Q: The target is regulatory protein RecX from Flavobacterium, possibly a single domain of it.

Target sequence: MNMIPQAIDLIVVHLITHNFLNEERFARSFARGKHRFKKWGRFRIESELKSRHISSYNITKALQEIPKEVYWTTFHELAEKHWESIKIQNLQQKRKKFCDFLLRKGYETSLIFEKLNDLEKGITSEW

Starting minibinder: MKKEIKELRKYIKPFSKKKRDAMEEILDEAEKEGIPLDEVIIYLLLEIMDIPPDEKKKQRKEIKKLLKLLEKLEKEQQ

Here is the predicted structure of the unmutated complex.
Amino acid sequence: MNMIPQAIDLIVVHLITHNFLNEERFARSFARGKHRFKKWGRFRIESELKSRHISSYNITKALQEIPKEVYWTTFHELAEKHWESIKIQNLQQKRKKFCDFLLRKGYETSLIFEKLNDLEKGITSEW
Amino acid sequence: MKKEIKELRKYIKPFSKKKRDAMEEILDEAEKEGIPLDEVIIYLLLEIMDIPPDEKKKQRKEIKKLLKLLEKLEKEQQ
Repeated sequence: MNMIPQAIDLIVVHLITHNFLNEERFARSFARGKHRFKKWGRFRIESELKSRHISSYNITKALQEIPKEVYWTTFHELAEKHWESIKIQNLQQKRKKFCDFLLRKGYETSLIFEKLNDLEKGITSEW
Repeated sequence: MKKEIKELRKYIKPFSKKKRDAMEEILDEAEKEGIPLDEVIIYLLLEIMDIPPDEKKKQRKEIKKLLKLLEKLEKEQQ
């Protein structure tokens, strides 16, 4: 049993909630930070907030902190970079690694599959 | 806010390379993009929460020192 990491987590939650007067501000900051620095998709942000017992109302507010254009740009840049980084010659294995990575980041399956199809045709996003 | 970021860089040095690099990225972007200090504090708190449990145990003193600094800085923003 390891009590020290749990105590640190409680202190961190306390500091965040004390600095912010309510659950909504925590959720908004969580969404901004995880998307900006960890490149998480909406599903992972939502899942992590749910596990911390954040209300569905405040999760909805938190996801609104990420403008659609920022989300789209971040996703496409991440996806393109990751596709190029996979040096596996077997295309079926490369596709699987690509999809698994973006699914773990929490991106929508329709977005991932559409991007995969474009990348296989040599099409990249223009912005 | 330059003074606070310089002090924060000192407090993150003892962490593992992976965690130090993540925290340095936050501080670097704060200087480059002008992220407000209250947001920097929250992003660093989120990184502390993400530290693996075994690493939290090994580095409990360094984590407590950083948490104290973050709390002090947060109070100065009120």

The complexes discussed here are computer models, and every binding outcome is predicted from them rather than measured.

The first step is L45I. Leu45, in the binder's third helix, rests against the target's Val12, Leu15 and Ile16. Assess whether this edit damages binding.

A: It doesn't; predicted binding improves, and this design becomes the parent. Ile45 meets the target's Phe20 instead, the binder shifts, and its Arg60 reaches the target's Ile8. Isoleucine branches closer to the backbone than leucine, which may favor the new seating.

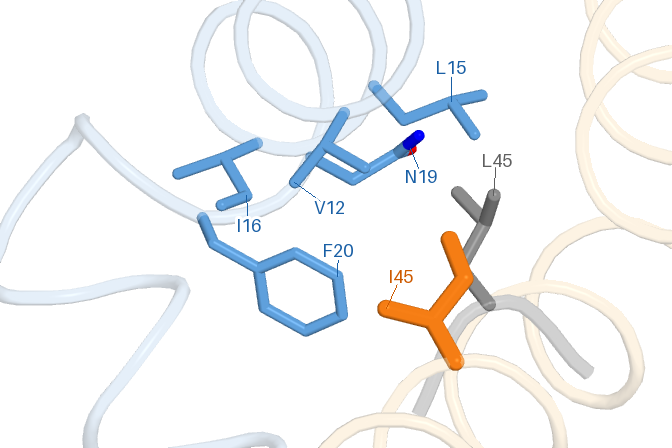
L45I near the target's Val12, Leu15, Ile16 and Phe20, with the old side chain gray, the new one orange and target residues blue. Dashes in these pictures mark polar contacts in a single prediction; the text follows the consensus of the predictions, so the two can differ.

Q: Binder Asp50, in the same helix, forms a salt bridge with the target's Lys34. Is D50E bad news for binding?

A: Yes, the prediction is worse, so Asp50 stays. Glu50 pairs with the target's Lys34 and Lys38, but the pose moves and binder Ile42 trades the target's Phe20 for Leu21. The extra bridge may not repay that rearrangement.

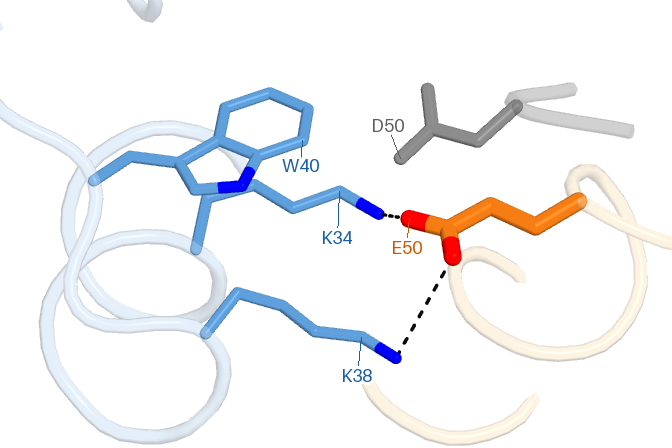
D50E with the target's Lys34, Lys38 and Trp40.

Q: Glu71, in the binder's fourth helix, lies against the target's Leu15. If the binder carried E71W, would binding get stronger?

A: No, predicted binding stays about the same, and the parent stands. Trp71 covers the target's His14 as well as Leu15, but the added surface apparently brings little net benefit.

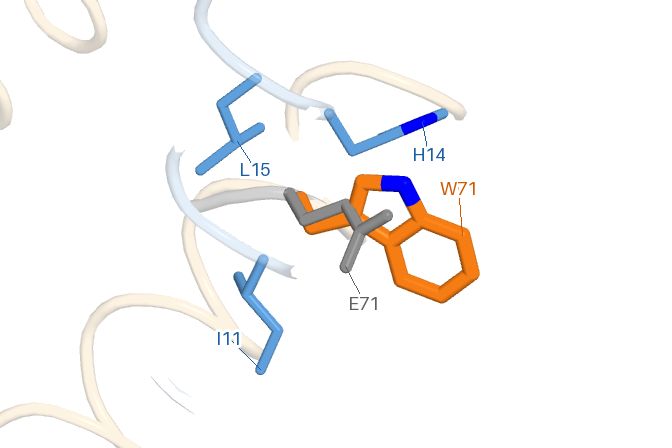
E71W with the target's Ile11, His14 and Leu15.

Q: Nearby, binder Glu74 only grazes the target's His18 and Asn19. Assess whether E74A damages binding.

A: It doesn't; computed binding improves, and Ala74 is carried forward. It sits against the target's Phe20. Binder Asp38 also gains contact with Phe20 and a salt bridge to the target's Arg25. Removing a long, charged side chain probably lets the surfaces settle together.

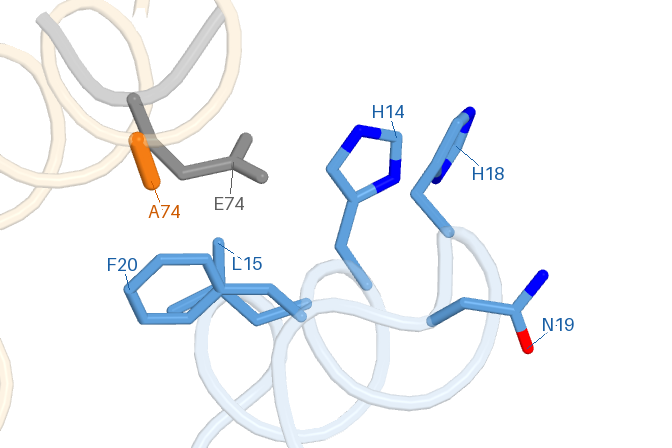
E74A with the target's His18, Asn19 and Phe20.

Q: The next step combines I26A, E33D and E39R. In the binder's second helix, Ile26 touches the target's Phe37 and Glu33 brushes its Arg36; in the third, Glu39 pairs with the target's Arg32. Is this combination bad news?

A: Yes, the prediction is far worse, and all three edits are dropped. No reliable bound arrangement emerges. Arg39 could repel the target's Arg32, and Ala26 offers less hydrophobic surface, but no single edit can be blamed.

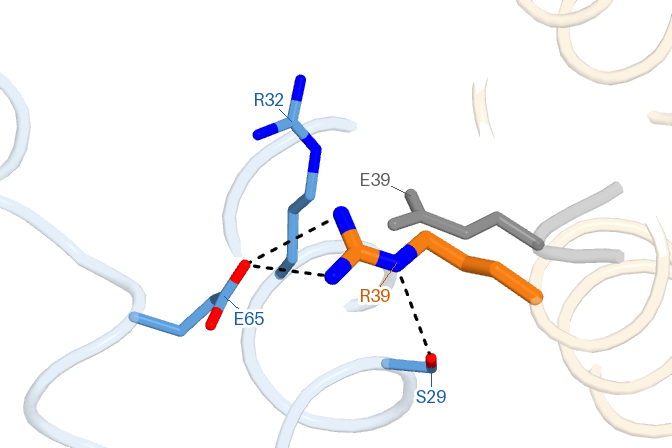
E39R with the target's Ser29, Arg32 and Glu65.

Q: Met49, in the binder's third helix, leans on the target's Phe26. With M49L, would binding get stronger?

A: No, it is expected to stay about level, so Met49 remains. Leu49 only skims the target's Asp9, Phe26 and Arg52, while binder Ile63 picks up the target's Ile8. These small changes may offset each other.

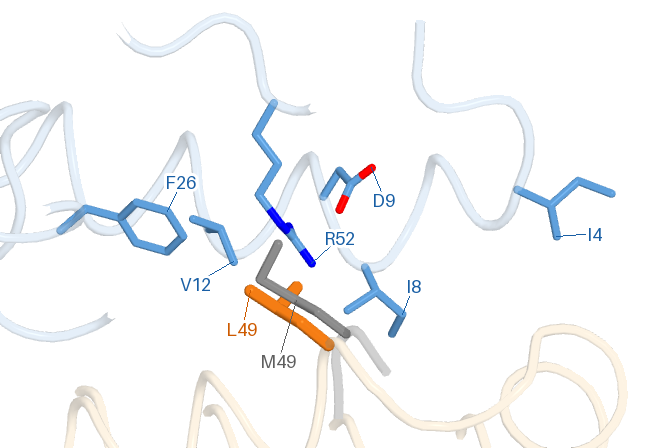
M49L with the target's Asp9, Phe26 and Arg52.

Q: Binder Leu46, also in the third helix, nestles against the target's Phe26 and Phe30. Assess whether L46W damages binding.

A: It does; predicted binding suffers greatly, and the edit is discarded. Trp46 still touches those rings and reaches the target's Arg52, but binder Ile42 loses the target's Arg25, and binder Glu71 loses its hydrogen bond to the target's His14. The bulky indole probably disturbs the surrounding fit.

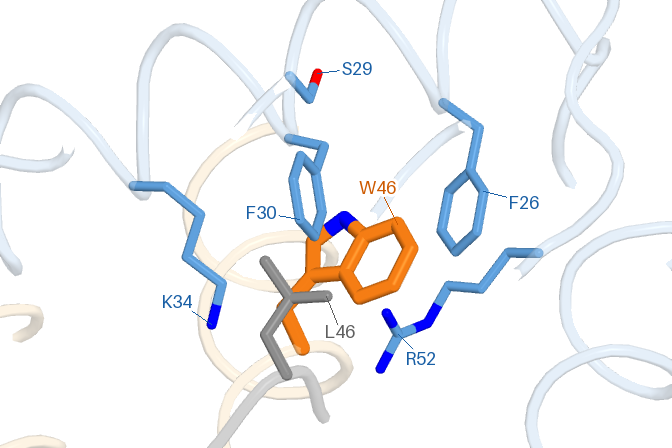
L46W with the target's Phe26, Phe30 and Arg52.

Q: Next door, binder Glu47 makes a salt bridge with the target's Lys38. Is E47F bad news?

A: Yes, modelled binding is much weaker, so Glu47 stays. Phe47 finds no lasting partner on the target. The likely cost is giving up a charge pair and getting no hydrophobic packing in return.

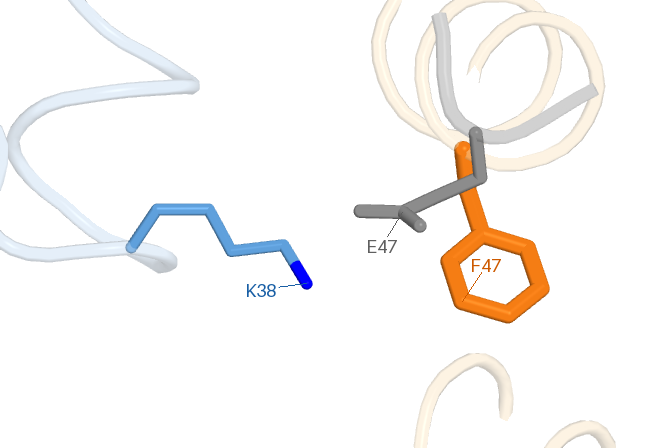
E47F with the target's Lys38.

Q: Ile12, in the binder's first helix, has no consistent contact with the target. If the binder carried I12V, would binding get stronger?

A: No, the prediction is about the same, and the parent is unchanged. Val12 also makes no regular contact, so losing a methyl group here probably goes unnoticed at the interface.

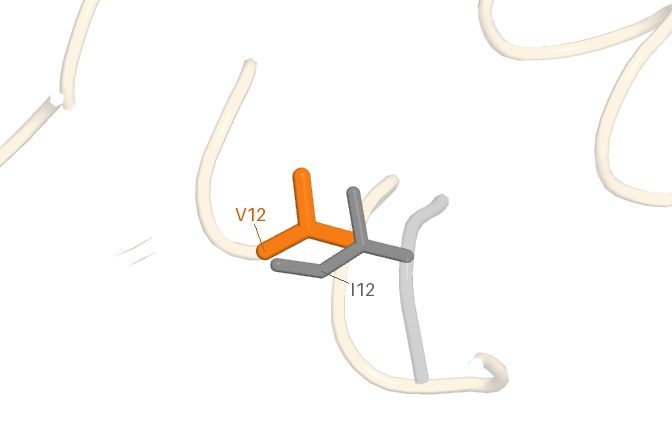
I12V, with no target residue close enough to be drawn.

Q: Tyr43, in the binder's third helix, lies across the target's Ser29, Gly33 and Phe37. Assess whether Y43S damages binding.

A: It does; the computed result is far worse, and the edit is dropped. The binder no longer has a dependable pose. Glycine has no side chain, so the target's Gly33 leaves room for a broad ring, which serine presumably cannot replace.

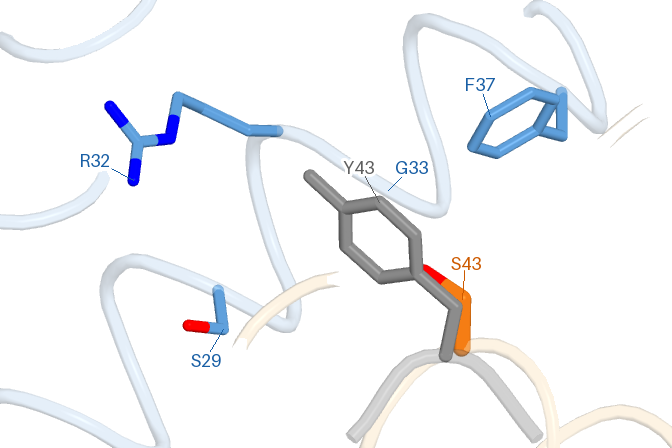
Y43S with the target's Ser29, Gly33 and Phe37.

Q: Glu29, in the binder's second helix, pairs with the target's Arg36 and touches its Phe37. Is E29W bad news?

A: Yes, predicted binding falls sharply, so Glu29 is kept. Trp29 lies against the same target residues but cannot form the salt bridge, and binder Ile35 loses touch with Arg36. Bulk seems a poor substitute for negative charge here.

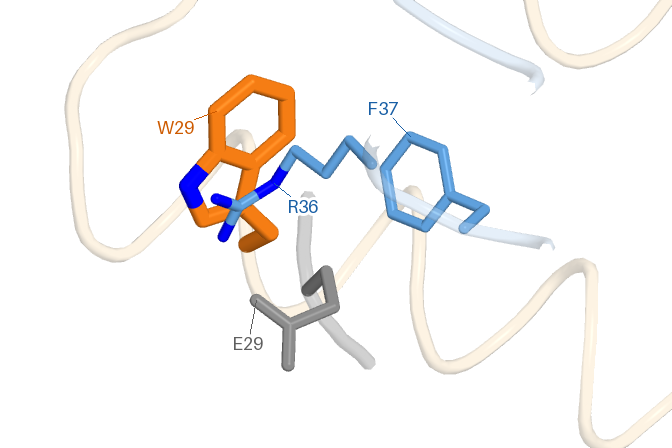
E29W with the target's Arg36 and Phe37.

Q: Now take E39Q, Y43W and L46I together. Binder Glu39 bridges to the target's Arg32, binder Tyr43 covers its Ser29, Gly33 and Phe37, and binder Leu46 meets its Phe26 and Phe30. Would binding get stronger?

A: Yes, it is predicted to strengthen, and this becomes the parent. Gln39 hydrogen-bonds to the target's Ser29 and Arg32. Trp43 keeps the tyrosine's contacts, extends to the target's Arg32 and Arg36, and hydrogen-bonds to the Ser29 backbone. Ile46 retains the phenylalanine contacts. Wider coverage and new hydrogen bonds plausibly help, though the credit belongs to the set.

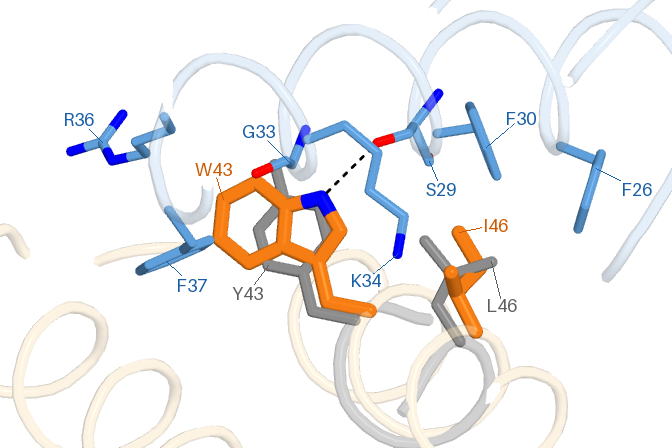
Y43W and L46I with the target's Phe26, Ser29, Phe30, Gly33, Arg36 and Phe37.

Q: Binder Trp43 now spans the target's helix from Ser29 to Phe37. Assess whether W43E damages binding.

A: It does; modelled binding suffers badly, and Trp43 stays. Glu43 gains a salt bridge to the target's Arg32 and hydrogen-bonds to its Ser29, but the pose shifts, and binder Glu25 and Ile26 come off the target's Phe37. The large ring appears to hold this region in place in a way a charge pair cannot.

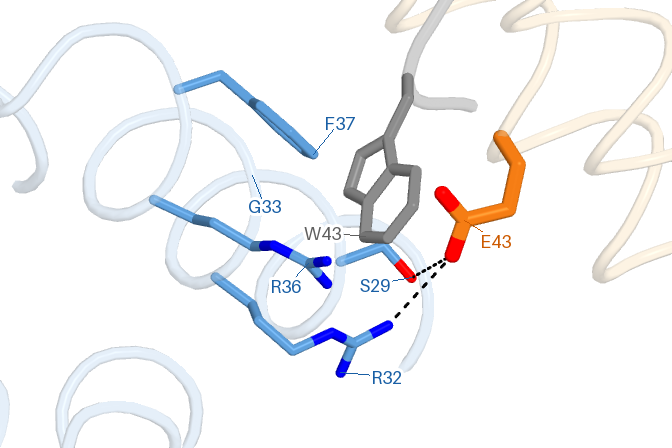
W43E with the target's Ser29, Arg32, Gly33 and Phe37.

Q: Binder Ile46 sits against the target's Phe26 and Phe30. Is I46F bad news?

A: Yes, the prediction is worse, so Ile46 remains. Phe46 adds contact with the target's Ser29, but binder Ile42 and Trp43 lose their packing there, and binder Asp50 loses a salt bridge to the target's Arg52. As with tryptophan at this position, an aromatic ring seems to crowd its neighbors.

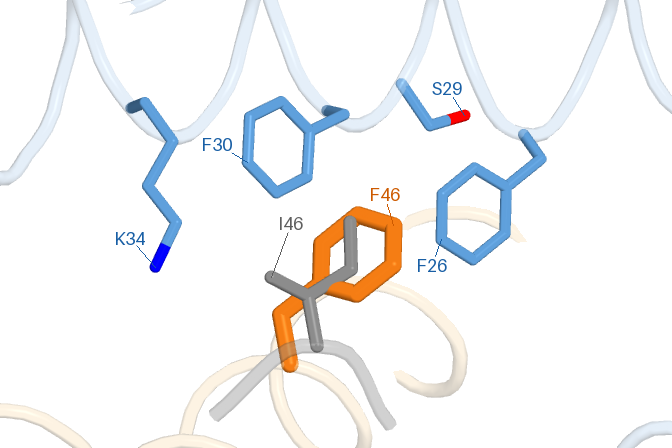
I46F with the target's Phe26, Ser29 and Phe30.

Q: Binder Gln39 hydrogen-bonds to the target's Ser29 and Arg32. If the binder carried Q39D, would binding get stronger?

A: No, it is expected to weaken instead, and Gln39 is kept. Asp39 still bonds to Ser29 and forms a salt bridge with Arg32, so the contacts don't explain the loss. Aspartate's shorter reach or poorer fit within a helix might contribute.

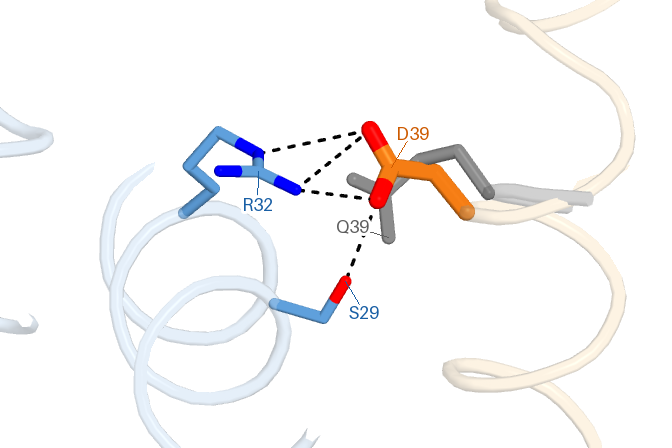
Q39D with the target's Ser29 and Arg32.

Q: Consider W43H, I45L and A74M together. Binder Trp43 covers the target from Ser29 to Phe37, binder Ile45 lightly touches its Leu15 and Leu21, and binder Ala74 rests on its Phe20. Assess whether these edits damage binding.

A: They do; predicted binding is far worse, and none is retained. On the target, His43 packs only against Ser29, Leu45 meets Ile11, and Met74 stays on Phe20. The pose moves, and binder Gln39 loses its hydrogen bond to Ser29. The smaller ring is a plausible cause, but the edits' effects cannot be separated.

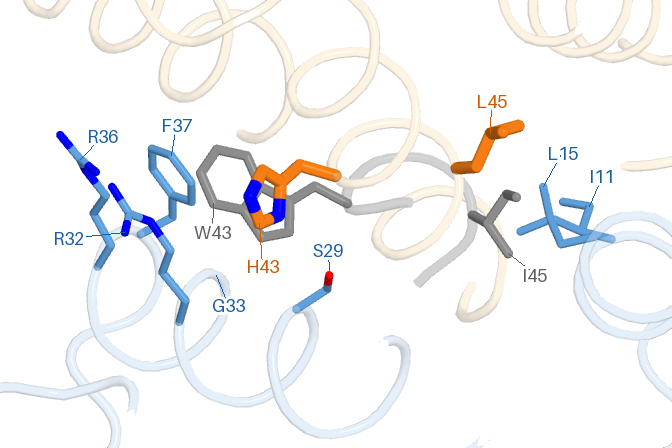
W43H and I45L with the target's Ile11, Leu15, Ser29, Gly33 and Phe37.

Q: Which design is best overall?

A: The one carrying L45I, E74A, E39Q, Y43W and L46I. Its modelled interface is confident, and it is predicted to bind far better than the starting design.

Final sequence: MKKEIKELRKYIKPFSKKKRDAMEEILDEAEKEGIPLDQVIIWLIIEIMDIPPDEKKKQRKEIKKLLKLLEKLAKEQQ

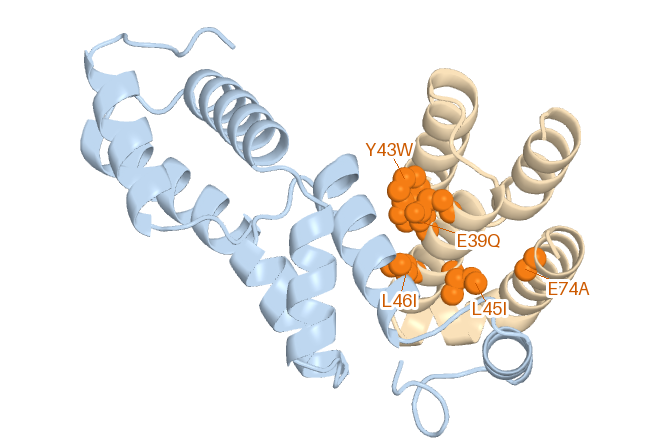
The whole final complex, with the target pale blue, the binder pale orange and side chains that differ from the start as orange spheres.

Q: What does this target want from a binder?

A: The predictions favor an interface built around the binder's third helix. Position 43 wants a large aromatic ring, tyrosine or tryptophan, over the target's Ser29, Gly33 and Phe37. Position 46 wants leucine or isoleucine against the target's Phe26 and Phe30. At binder position 39, glutamine suits the target's Ser29 and Arg32 better than aspartate does. Isoleucine is favored at binder position 45, and a small alanine at 74 beside the target's Phe20.

Around this core, the models favor acidic binder residues facing the target's positive charges: Glu29 with Arg36, Glu47 with Lys38, and Asp50 with Lys34 and Arg52.

They disfavor small or acidic side chains at binder position 43, aromatic bulk at 46, lengthening Asp50 to glutamate, and trading the salt bridges of Glu29 or Glu47 for rings. Added contacts are not enough in these predictions, especially when they displace the neighbors' contacts.